Student: The target is a DUF4825 domain-containing protein from Macrococcus: MKIGGPPVNKLLIAITILLLSACGQQKVDNVDSLWKHKTEYVGDNSKVINILSEAGAKDIGDYKIKIESDKKPYGLKVNYENVKDMDPEQLEKLAAVTMGLVGNLERMQINADGKDYDYTIDEINKKFNKDVKDLSKDKQKLKSFLEK

The starting binder is a nanobody, numbered sequentially along its chain: QVQLVETGGGLVQPGGSLRLSCTASGFSFGRFTMNWVRQAPGKGLEWLSGISGDGGSTYYADSVKGRFTISRDNAKNTLYLQMNSLQPDDTAVYFCAKIFPTFLGVIVEDDKKDYWGQGTQVTVSS

How does it sit?

Tutor: CDR1 and CDR2 gather around target Asp44, Ser46 and Lys47. CDR3 covers target Ile49 on a helix and pairs its backbone with the target strand at Ile65 and Ile67. These structures, and whether each replacement helps or harms binding, are computed rather than measured. Each variant builds on the working design, the best so far.

Student: Binder Tyr59 touches target Leu18 and Ser46 and hydrogen-bonds to Asn50, while binder Phe103 rests on target Ser46 and Ile49. Does Y59L with F103Q enhance affinity?

Tutor: No, predicted affinity is greatly diminished. No reliable binding arrangement emerges, perhaps because both rings are lost, though neither replacement can be blamed alone.

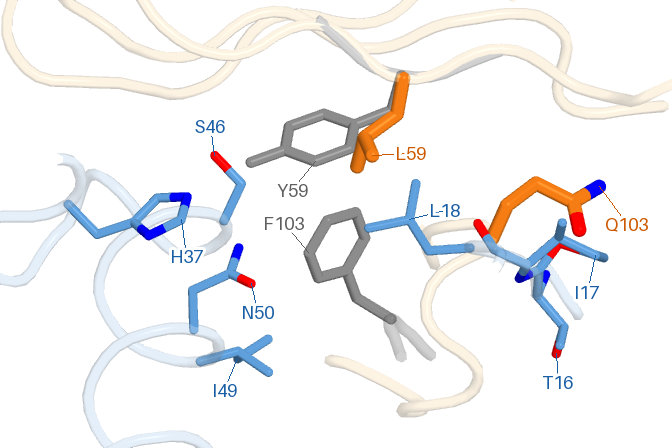
Y59L and F103Q overlaid on the earlier pose, with old side chains gray, new ones orange and target residues, including Ser46, Ile49 and Asn50, blue. Each close-up shows one of several predicted models, with close polar atoms joined by dashes; the discussion ignores those that don't recur across predictions.

Student: Binder Pro101 grazes target Ile13, Ile15 and Asn45. Does binding go down after P101F?

Tutor: No, predicted binding stays about level. The ring finds no lasting partner, so it seems to add little. The working design keeps proline.

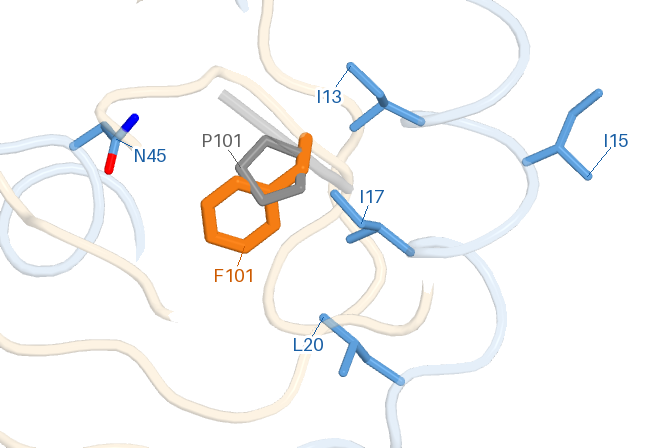
P101F with target Ile13, Ile15 and Asn45.

Student: Is Y59H favourable, replacing the tyrosine that bonds to target Asn50?

Tutor: No, it is predicted to be unfavourable. Histidine hydrogen-bonds to target Ser46 but loses Leu18 and Asn50, probably because its reach is shorter.

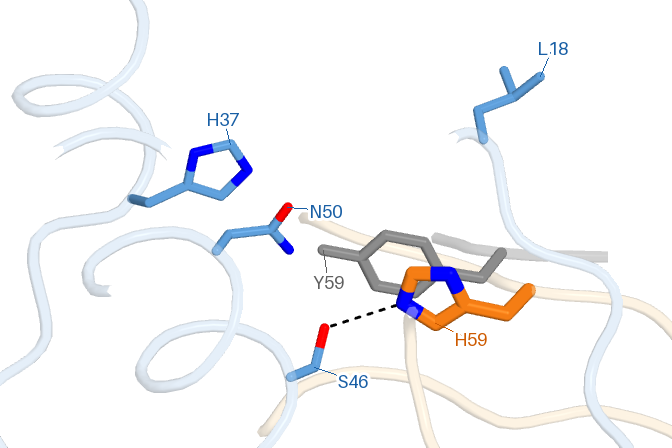
Y59H with target Leu18, Ser46 and Asn50.

Student: Binder Thr33 hydrogen-bonds to target Asp44, Asn45 and Ser46. Does T33A enhance affinity?

Tutor: No, computed affinity is comparable, and threonine stays. Alanine only brushes that patch, and the contacts don't explain why losing those bonds costs so little.

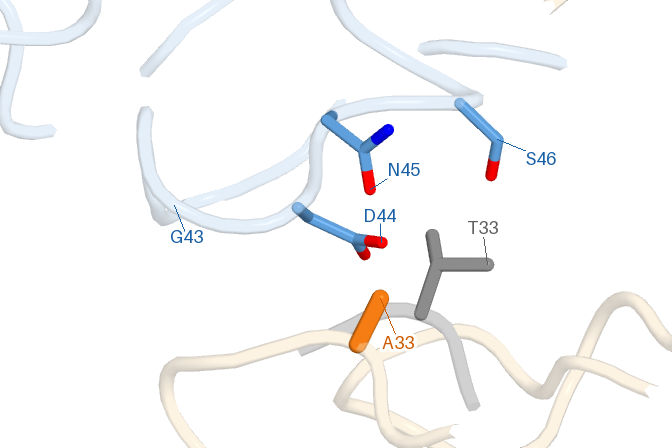
T33A with target Asp44, Asn45 and Ser46.

Student: Binder Arg31 lies against target Tyr41 and bonds to the Asp44 backbone, while binder Ser52 touches target Lys47. Does binding fall with R31F and S52Q?

Tutor: Yes, predicted binding falls steeply. With no dependable pose to inspect, the cause remains open.

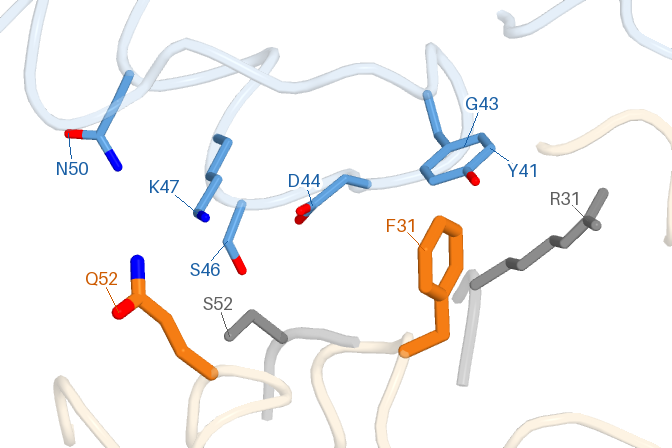
R31F and S52Q with target Tyr41, Asp44 and Lys47.

Student: Is S52K alone favourable, at that contact with target Lys47?

Tutor: No, the prediction is strongly unfavourable, again without a settled pose. A long, positive side chain probably crowds the site and repels the target lysine.

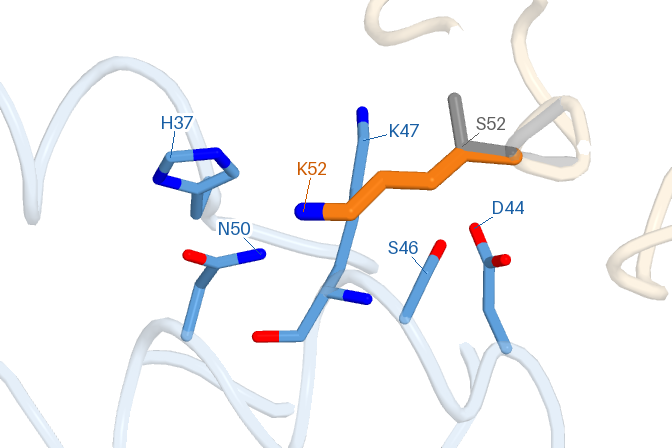
S52K overlaid on the earlier pose, with target Asp44, Ser46 and Lys47.

Student: Binder Gly56 hardly reaches target Lys36. Does G56D enhance affinity?

Tutor: Yes, predicted affinity is enhanced, and G56D enters the working design. The aspartate forms a salt bridge with target Lys47, likely reinforcing the attraction binder Asp54 already supplies.

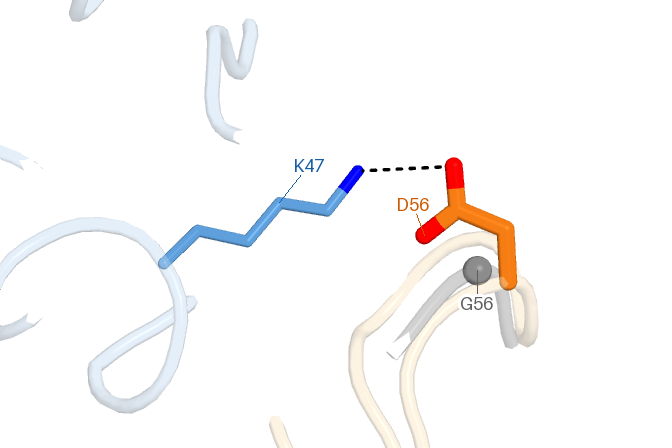
G56D with target Lys47.

Student: Binder Gly105 has no stable target contact. Does binding drop after G105V?

Tutor: Yes, modelled binding drops sharply. Valine gains no lasting contact, the nanobody shifts, and its Thr33 loses a backbone bond to target Asp44. The loop may need a bend that glycine allows and branched valine resists.

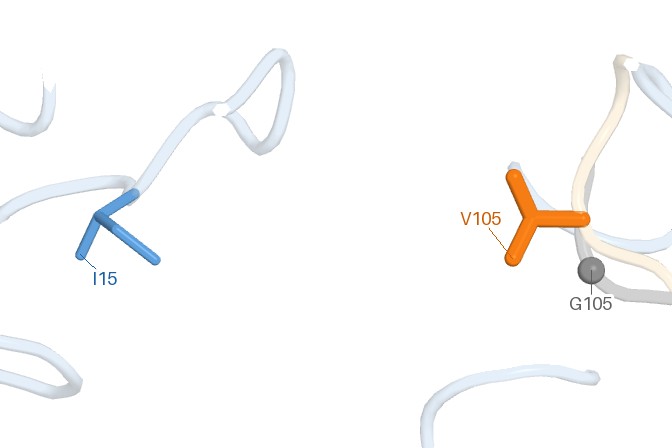
G105V with target Ile15.

Student: Binder Val106 nestles among target Ile49, Tyr63 and Ile65, while binder Ile107 touches target Lys64 and pairs backbones with Ile65. Is V106W with I107W favourable?

Tutor: No, it is predicted to be highly unfavourable. The pose moves, binder Trp106 loses its contacts, and Trp107 keeps only target Lys64. Backbone pairing with target Ile65 breaks, suggesting too much combined bulk beside the strand.

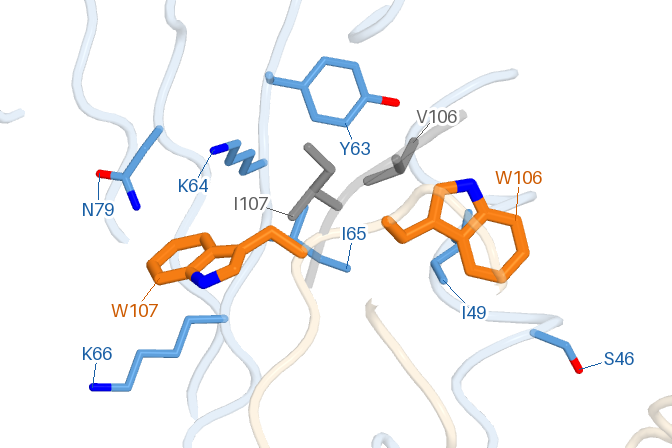
V106W and I107W with target Ile49, Tyr63, Lys64 and Ile65.

Student: Back at the contacts with target Tyr41 and Lys47, does R31W with S52D enhance affinity?

Tutor: No, expected affinity is diminished. The tryptophan touches target Tyr41 and Tyr74. The aspartate bonds to target Ser46 but sits near negative Asp44, and binder Asp56 loses its salt bridge. Repulsion may outweigh the added packing.

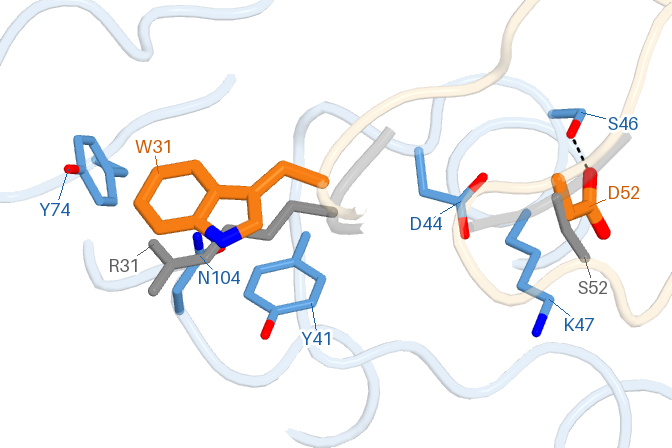
R31W and S52D with target Tyr41, Asp44, Lys47 and Tyr74.

Student: Binder Tyr59 now meets target Ser46 and Asn50, and binder Leu104 meets target Ile49. Does binding go down with Y59F and L104P?

Tutor: Yes, predicted binding goes far down. In a shifted pose, phenylalanine touches target Leu19 and Ser46 but lacks the hydroxyl for Asn50. Proline merely skims target Ile17 and may distort the loop. Either could be responsible.

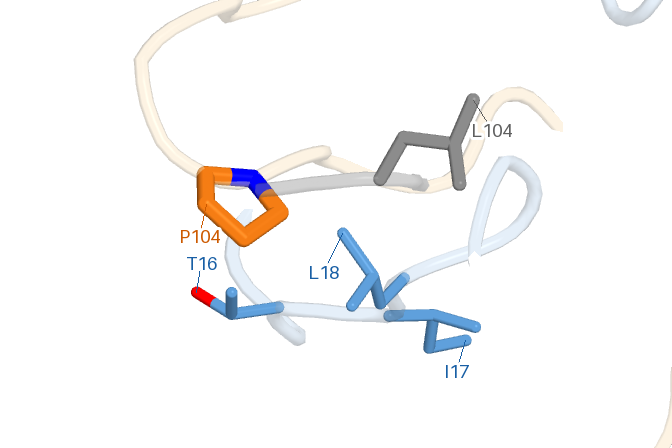
L104P with target Thr16, Ile17 and Leu18, the old binder overlaid on the new pose.

Student: Binder Val108 leans on target Ile65. Is V108H favourable?

Tutor: No, it is computed to be unfavourable. Histidine lies against target Ile67 instead, and the nanobody moves. A polar ring probably suits these isoleucines less than compact valine does.

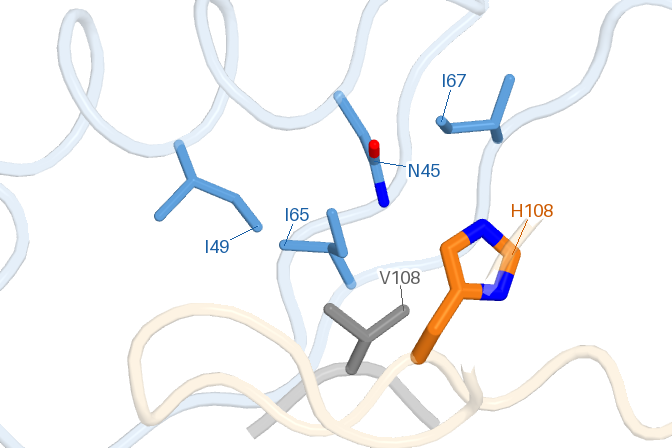
V108H with target Ile49, Ile65 and Ile67.

Student: Binder Ser52 touches target Lys47, and binder Phe100 touches target Asn45 and Ile67. Does S52D with F100W enhance affinity?

Tutor: No, predicted affinity is much diminished. Tryptophan adds contacts with target Lys10 and Gly43, but the aspartate again approaches target Asp44, and binder Asp56 again loses its bridge. The repetition casts suspicion on S52D without isolating it.

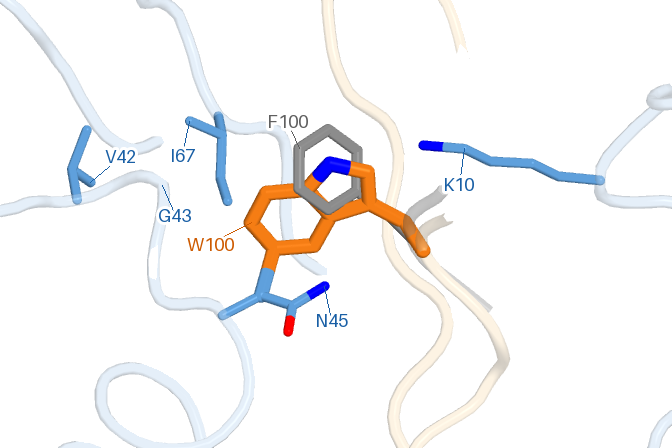
F100W with target Lys10, Gly43, Asn45 and Ile67.

Student: Binder Ile107 lies along target Lys64. Does binding decline after I107E?

Tutor: No, predicted binding rises instead, and I107E is carried forward. Glutamate keeps the packing and backbone pairing while adding a salt bridge to that lysine, the likely source of the gain.

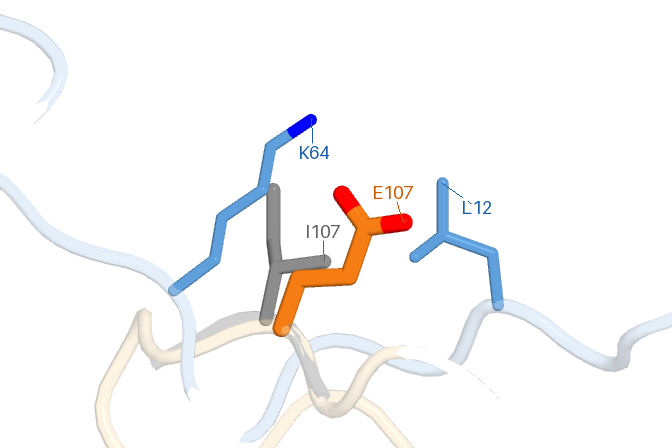
I107E with target Leu12 and Lys64.

Student: Binder Gly53 bonds through its backbone to target Asp44, and binder Phe100 still meets target Asn45 and Ile67. Is G53S with F100D favourable?

Tutor: Yes, it is predicted to be favourable, and both join the working design. Serine adds a hydrogen bond and packing with target Asp44, while the aspartate and the backbone of binder Ile99 bond to target Asn45. Small polar groups seem to suit this patch, though the credit cannot be divided.

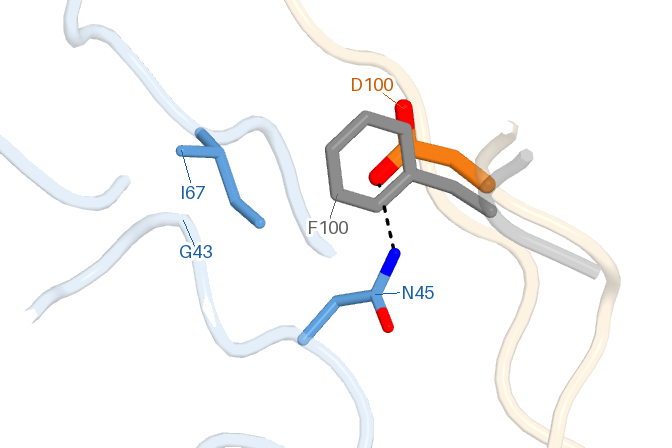
F100D with target Gly43, Asn45 and Ile67.

Student: Binder Asp111 hydrogen-bonds to the backbone of target Ile67, Ser69 and Asp70. Does D111Y enhance affinity?

Tutor: No, modelled affinity is severely diminished. Tyrosine holds no persistent contact, probably because its ring cannot replace a short carboxylate tucked against the target loop.

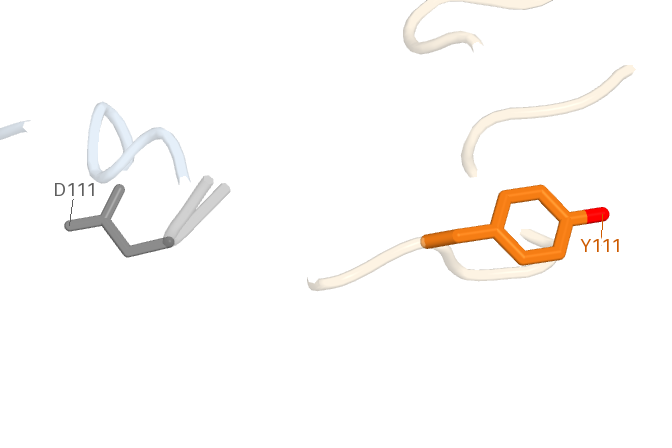
D111Y, with the old binder overlaid on the new pose.

Student: Binder Phe103 now covers target Ile15, Ser46 and Ile49. Does binding fall after F103A?

Tutor: Yes, predicted binding falls a long way. Alanine loses those contacts, suggesting that a methyl group cannot fill this largely hydrophobic space.

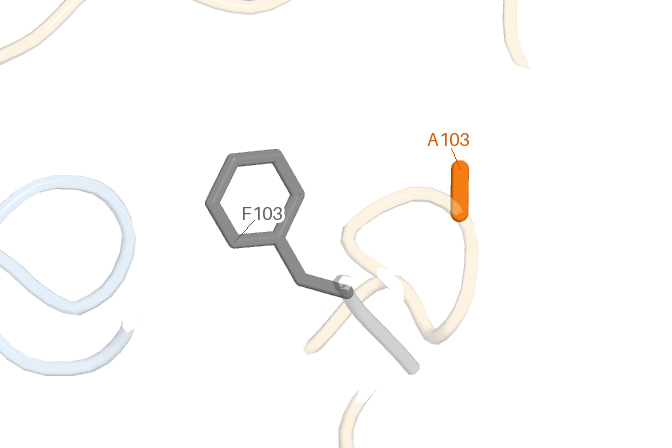
F103A, with the old binder overlaid on the new pose.

Student: Binder Ser53 hydrogen-bonds to target Asp44. Is S53R favourable?

Tutor: No, the prediction is very unfavourable. No trustworthy pose emerges, so arginine may simply be too large here, despite its complementary charge.

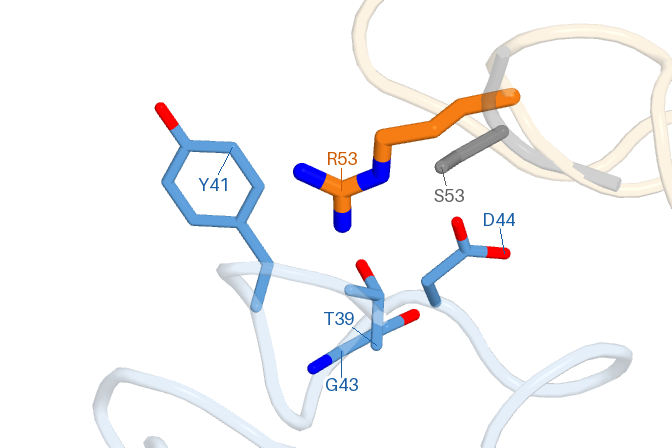
S53R with target Tyr41, Gly43 and Asp44.

Student: Which design is best overall?

Tutor: The one carrying G53S, G56D, F100D and I107E, which has a confidently modelled interface and is predicted to bind far better than the start: QVQLVETGGGLVQPGGSLRLSCTASGFSFGRFTMNWVRQAPGKGLEWLSGISSDGDSTYYADSVKGRFTISRDNAKNTLYLQMNSLQPDDTAVYFCAKIDPTFLGVEVEDDKKDYWGQGTQVTVSS

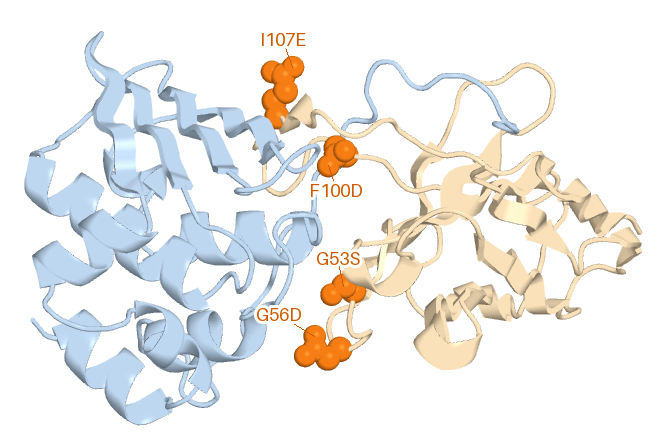
The final complex, with the target pale blue, the binder pale orange and side chains that differ from the start as orange spheres.

Student: What does this target want from a binder?

Tutor: The predictions favour acidic side chains at binder positions 56 and 107, facing target Lys47 and Lys64. They also favour binder Ser53 and Asp100, taken together, as hydrogen-bond partners for target Asp44 and Asn45. Around target Ile49 and Ile65, they prefer the binder's aromatic Phe103 and compact, hydrophobic Val108, and probably Val106. Binder Tyr59 is worth keeping for its reach to target Asn50, and binder Asp111 for its hold on the target backbone.

They argue against long, positive side chains at binder positions 52 and 53, valine in place of Gly105, and paired bulky rings at 106 and 107. An acid at 52 also looks risky, since it approaches target Asp44 as well as Lys47.